Mutating a minibinder against the oyster sulfhydryl light chain

A lone cysteine sits near the C-terminus of this target, the sulfhydryl light chain from oysters (Ostreidae), whose sequence here may cover just one domain. The starting design, an 80-residue minibinder with three helices, laid its first helix against that cysteine and the hydrophobic surface beside it.

Target sequence: DSVRDAFRIFDKDGTGYVSASELRHVLTHLGEKLSDEEVDEMIREADITGDGQVNYDHFVNILCSAR

Starting binder: SRLKRAIKMAISLLVAAIIELKKNIGEEEAEEIIRIIENMFDYIEDLIKELDPEDAKKYMKRLEEVKKEFEEVKEEVANQ

This is the structural model for those sequences.
């Protein structure tokens, strides 16, 4: 999936995760600039453990797929 | 809508990927980053096709602006 591949650019160590704070920065400051509230909802949906690390395969499945 | 949210998120990631490409001009991974960005443009274009015509025109215009920036960076990579 193209979005999943984009996350891999930022996951240099191949962990499968990106930090929630880094993701928030990208989504709120670049491109169309989602609101803090929108990003909070997206991260809350994707960060099941609440540890500040987001599994981006899970994130993509929840937010970008026709699920 | 979920579709518009997905498009906005994808455009943010696309812009972030272009910024990362700029940091990696002259590096081995630049060509892979270019390929990823090209695939993202295709993905976003497909999503935009699902929108009402008025919204599709808006997001296509935005995407073309980002594509212009991307082409400039690609030219810089080719000049290395």
């Amino acid at each position: 999936d193209s979005v999943r591949d984009a996350f891999r650019i930022f996951d240099k160590d191949g962990t499968g995760y990106v930090s929630a704070s880094e993701l928030r920065h990208v989504l709120t400051h670049l491109g169309e600039k989602l609101s803090d509230e929108e990003v909070d909802e997206m991260i809350r949906e994707a960060d099941i453990t609440g540890d500040g690390q987001v599994n981006y395969d899970h994130f993509v499945n929840i937010l970008c797929s026709a699920r | 809508s979920r579709l518009k949210r997905a498009i906005k998120m994808a455009i943010s990631l696309l812009v972030a990927a272009i910024i990362e490409l700029k940091k990696n001009i002259g590096e081995e991974e630049a060509e892979e980053i270019i390929r990823i960005i090209e695939n993202m443009f295709d993905y976003i274009e497909d999503l935009i096709k699902e929108l009402d015509p008025e919204d599709a025109k808006k997001y296509m215009k935005r995407l073309e602006e980002v594509k212009k920036e991307f082409e400039e960076v690609k030219e810089e990579v080719a000049n290395q």

Nothing was measured at the bench, so every structure and outcome below is a computed prediction. Each mutation was made in the binder, on the best design so far, which I call the parent.

1. K67R changed a helix 3 lysine that had no lasting contact with the target. With K67R, the binder was predicted to hold the target about as firmly, so the parent stayed. The arginine found no partner either, which probably explains the tie.

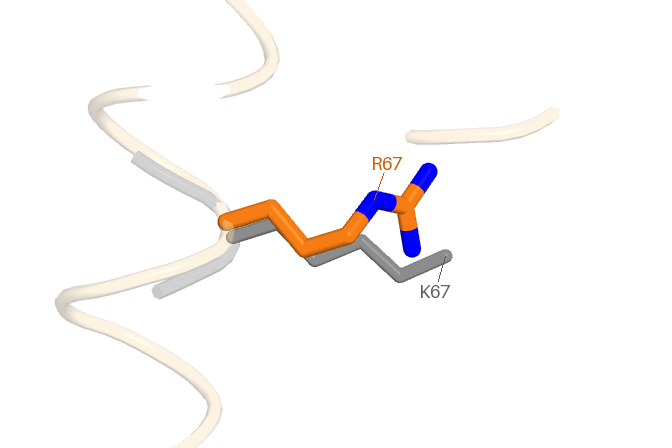
K67R, with the old side chain in gray and the new in orange; target residues, blue in close-ups, are too distant to appear here. These views use one predicted model apiece and draw its polar contacts as dashes; the text goes by what most predictions agree on, which may be fewer bonds.

2. R62K replaced a helix 3 arginine that lay against target E32 and formed a salt bridge with it. With R62K, the modelled binder appeared to bind about as tightly, and the mutation was not kept. The lysine rested on target G31 instead, while binder R2 picked up target A66. The salt bridge seemed dispensable.

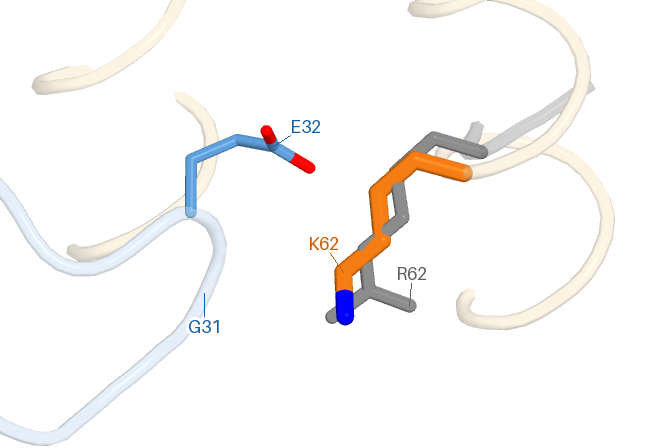
R62K beside target G31 and E32.

3. Let's talk about A6E, at a helix 1 alanine that only grazed target L63 and C64. It helped predicted binding greatly, and this design became the parent. The glutamate packed against target C64 and S65 and hydrogen-bonded to both the backbone and the side chain of S65. Its carboxylate likely anchored a loop whose polar groups alanine could not engage.

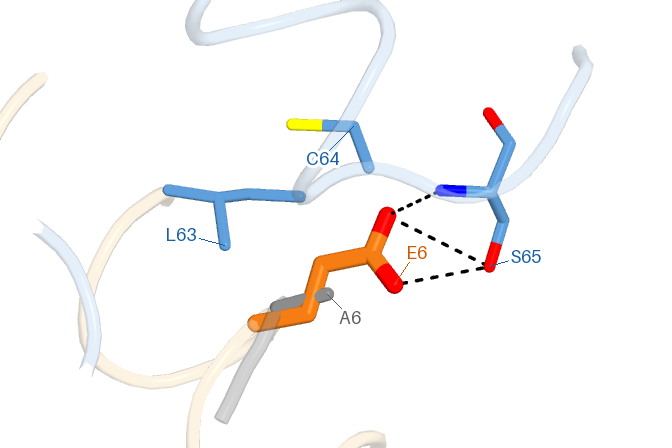
A6E beside target L63, C64 and S65.

4. S12N altered a helix 1 serine that sat against target V26 and L27 and hydrogen-bonded to the backbone of L30. If S12N went ahead, the prediction said, the parent would be the better binder by far, so it was dropped. The asparagine bonded to the target backbone at L27 and E32 instead, touching V26, G31 and E32. Binder I11 lost target G31, although binder L13 and E20 gained contacts. The larger amide may have shifted the helix in a spot sized for serine.

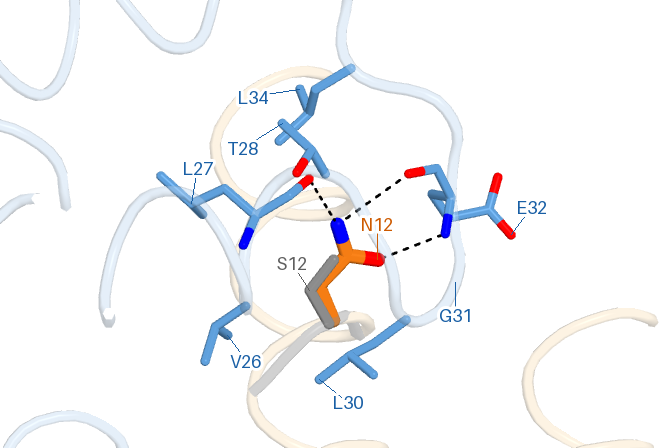
S12N among target V26, L27, L30, G31 and E32.

5. L47R replaced a helix 2 leucine that brushed target S65 and R67. With L47R, the binder was predicted to hold the target less firmly, and the parent stayed. The arginine made no stable contact, and binder E6 lost its packing and side-chain hydrogen bond with target S65. A positive charge near target R67 may have unsettled the target's tail.

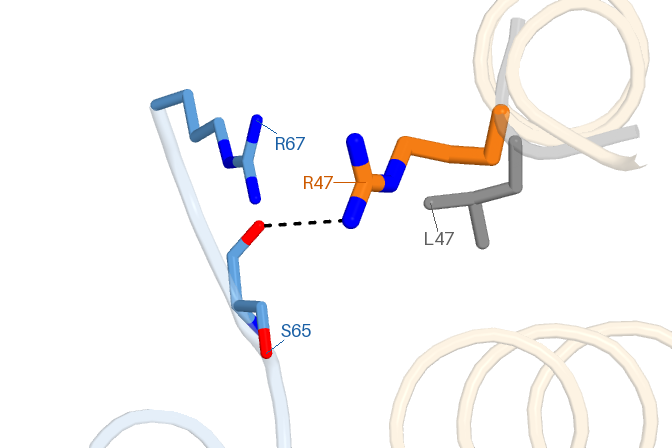
L47R near target S65 and R67.

6. Y43F removed the hydroxyl from a helix 2 tyrosine resting on target S2, V3 and R67. With Y43F, the modelled binder appeared to bind less tightly, so the tyrosine was retained. Phenylalanine touched the same residues, leaving the loss unexplained by contacts. The tyrosine had hydrogen-bonded to the backbone of target C64 in the starting design, which hints at a polar role, but that bond was not seen in this parent.

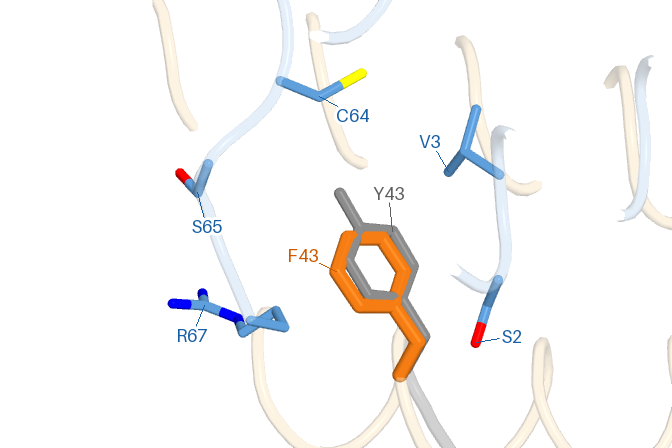
Y43F with target S2, V3, C64, S65 and R67.

7. Consider I36W, at a helix 2 isoleucine nestled against target D5, A6 and I9. It hurt predicted binding badly and was discarded. The tryptophan still met target D5 and I9, but both it and binder M40 lost target A6, while binder V15 gained target G31. The bulky ring probably propped helix 2 away from the target's first helix.

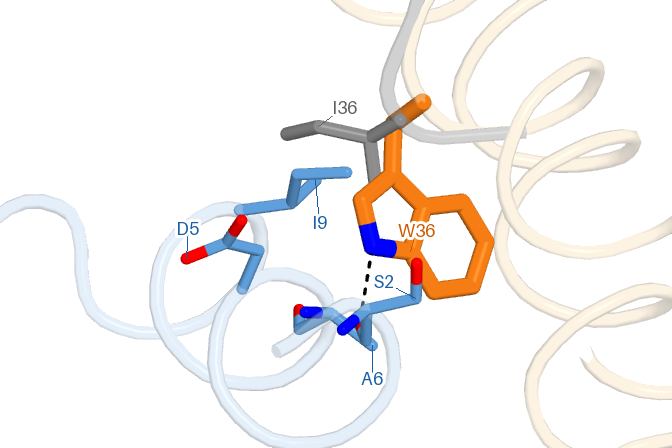
I36W with target S2, D5, A6 and I9.

8. A17V enlarged a helix 1 alanine that scarcely reached target I9 and F10. If A17V went ahead, the parent was expected to be roughly matched, so the alanine stayed. Valine packed against target A6, I9 and F10, and binder L13, E20 and I33 gained contacts on that patch. However, binder N39 and Y43 let go of target S2, so gains and losses may have cancelled.

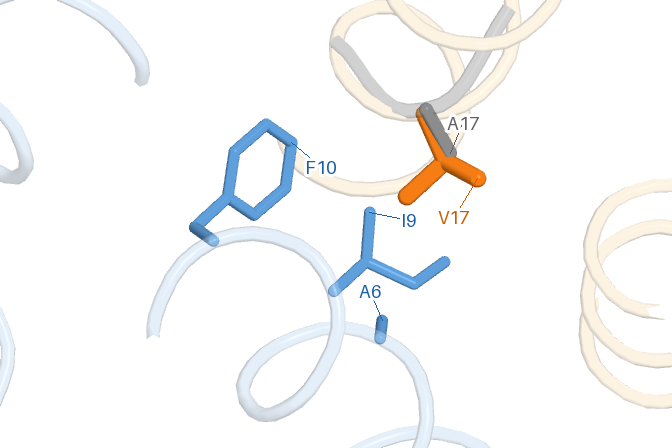
A17V facing target A6, I9 and F10.

9. E6F replaced the glutamate that lay against target C64 and hydrogen-bonded to S65. With E6F, the binder was predicted to hold the target far less firmly, and the parent stood. The ring touched target L63 and C64 but could not supply the S65 bonds. Among other shifts, binder R2 lost its hydrogen bond to the backbone of target I62, suggesting that the bulk also disturbed the seating of helix 1.

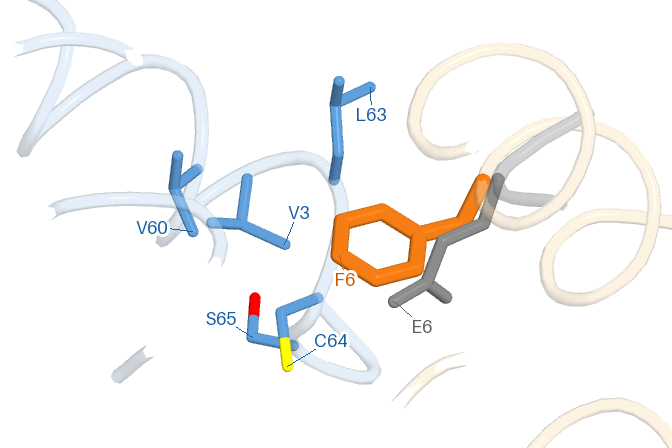
E6F with target V3, V60, L63, C64 and S65.

10. E6L put leucine in place of the same glutamate, the partner of target C64 and S65. With E6L, the modelled binder appeared to bind less tightly, and the mutation was dropped. Leucine leaned on target L63 and C64, while binder R2 gained target A66 and binder M9 gained target V3. The added packing apparently could not make up for the missing hydrogen bonds.

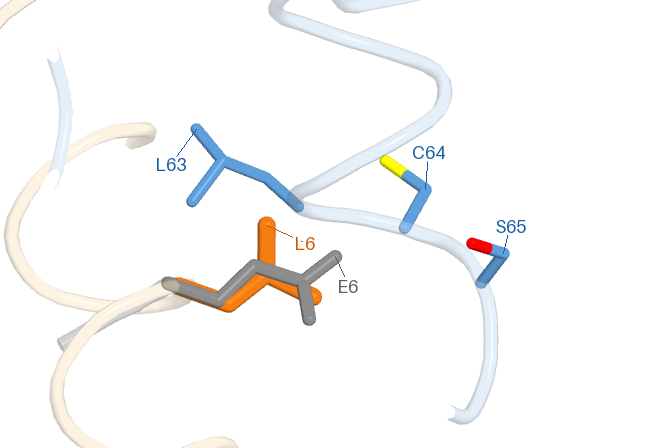
E6L beside target L63, C64 and S65.

11. Let's return to R62K, now in the A6E parent, where the arginine hydrogen-bonded to the backbone of target G31 as well as pairing with E32. It made little difference to predicted binding and was not carried forward. Lysine touched both residues without either polar interaction, suggesting that those bonds brought little net benefit.

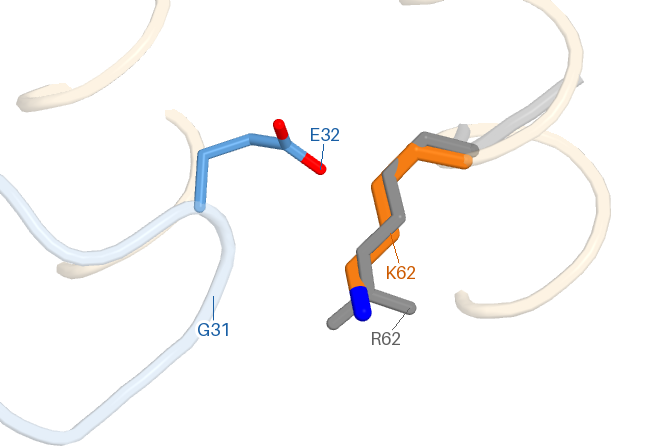
R62K in the A6E parent, beside target G31 and E32.

12. V15M lengthened a helix 1 valine that rested on target L30. If V15M went ahead, the parent would be about equalled in computed binding, so it remained the parent. Methionine kept the L30 contact, though binder I11 slipped off target G31 and E32. This position seemed to have room for a longer side chain without rewarding it.

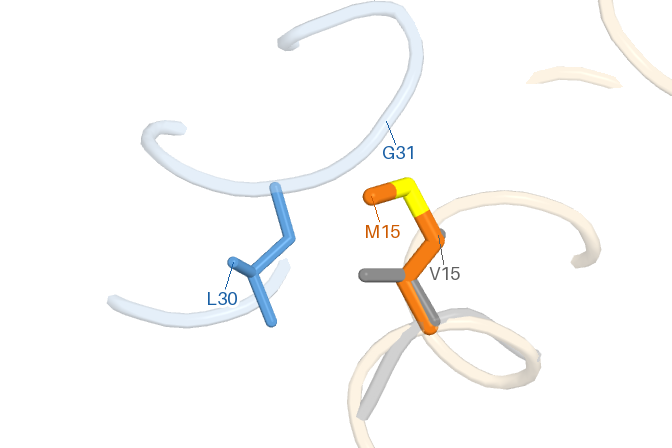
V15M next to target L30 and G31.

13. E50Y changed a helix 2 glutamate in glancing contact with target R67. With E50Y, the binder was predicted to hold the target about as firmly, and the parent was unchanged. Tyrosine likewise only skimmed R67, probably too peripheral a contact to matter. Binder N39 lost its backbone hydrogen bond to target S2 at no evident cost.

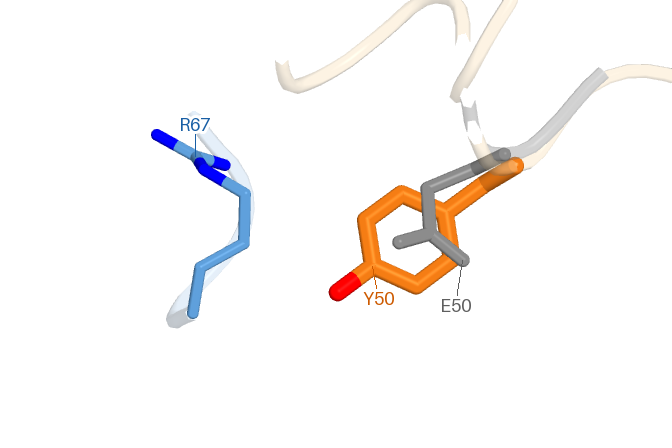
E50Y near target R67.

14. E6K reversed the charge of the glutamate that engaged target C64 and S65. With E6K, the modelled binder appeared to bind less tightly, so the glutamate stayed. Lysine reached only target C64, although binder M9 and I33 gained target V3 and I9, respectively. Length and polarity were apparently not enough: like alanine, phenylalanine and leucine, lysine has no side-chain hydrogen bond acceptor to offer S65.

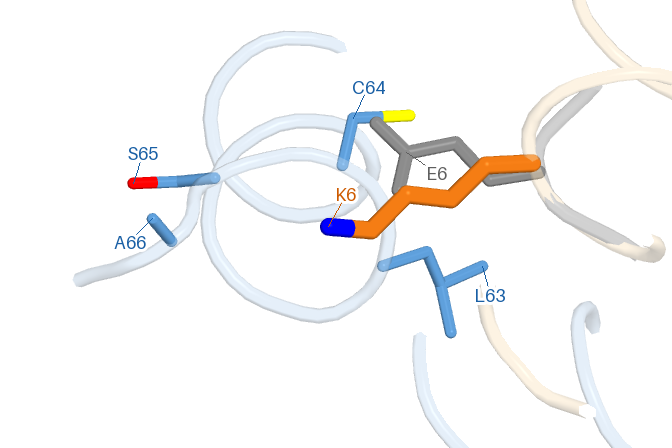
E6K with target L63, C64, S65 and A66.

15. Take V15T, again at the valine lying against target L30. It left predicted binding essentially unchanged and was not kept. Threonine, similar to valine in shape, preserved the contact. Together with V15M, this suggested that touching L30 did not demand a particular side chain.

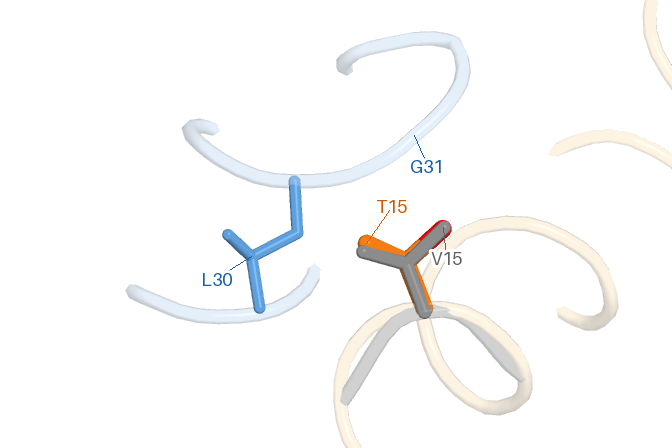
V15T next to target L30 and G31.

16. R62S shortened the arginine that bonded to the backbone of target G31 and formed a salt bridge with E32. If R62S went ahead, the prediction said, the parent would be outperformed, so A6E+R62S became the new parent. Serine made a hydrogen bond to target E32. Since lysine had also given up the salt bridge and gained nothing, the benefit may have come from meeting E32 with a short side chain that is less costly to hold still.

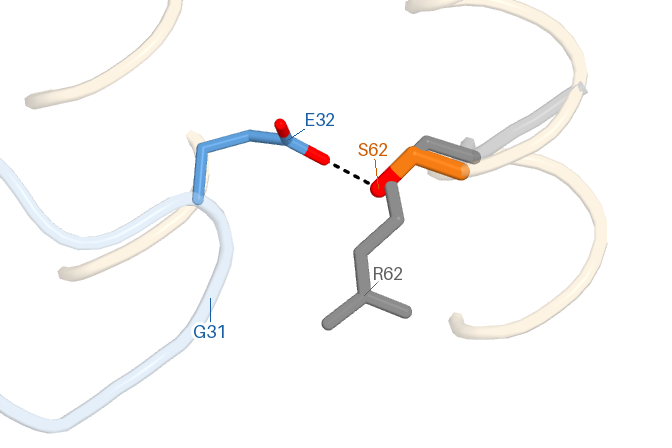
R62S beside target G31 and E32.

17. E50N replaced the helix 2 glutamate, which in this parent formed a salt bridge with target R67. With E50N, the binder was predicted to hold the target about as firmly, and the parent stayed. Asparagine had no persistent target contact, so this salt bridge at the rim probably contributed little.

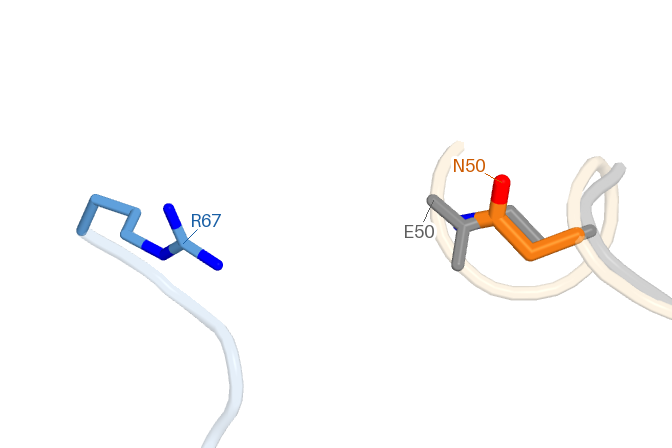
E50N near target R67.

The best design overall was A6E+R62S, predicted to bind far better than the starting design, with a confidently modelled interface.

Final binder: SRLKREIKMAISLLVAAIIELKKNIGEEEAEEIIRIIENMFDYIEDLIKELDPEDAKKYMKSLEEVKKEFEEVKEEVANQ

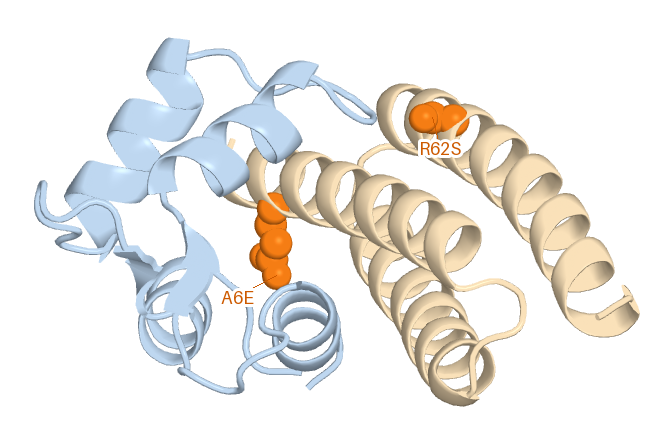
The final complex, with the target in pale blue, the binder in pale orange and the A6E and R62S side chains as orange spheres.

So what does this target want from a binder? The predictions favored a first helix that covers the hydrophobic surface, with binder M9, L13, A16 and I19 meeting target F7, F10, V26, L27, L30, M42 and F59. Around them, binder R5, K8 and E20 formed salt bridges. None of these positions was mutated, so their importance is inferred from contacts alone.

Among the binder positions tested, the predictions favored glutamate at 6 to accept hydrogen bonds from target S65, a small serine at 12 against the loop around target L30, and a short polar serine at 62 facing target E32. On helix 2, they favored isoleucine at 36, tyrosine with its hydroxyl at 43, and leucine at 47. Positions 15, 17, 50 and 67 tolerated the substitutions tried without gaining from them.

The predictions argued against extra bulk at binder positions 12 and 36, hydrophobic or positive side chains at 6, and arginine at 47. More packing or a salt bridge did not reliably improve a design, and both mutations that were kept placed a hydrogen-bonding side chain against a target loop.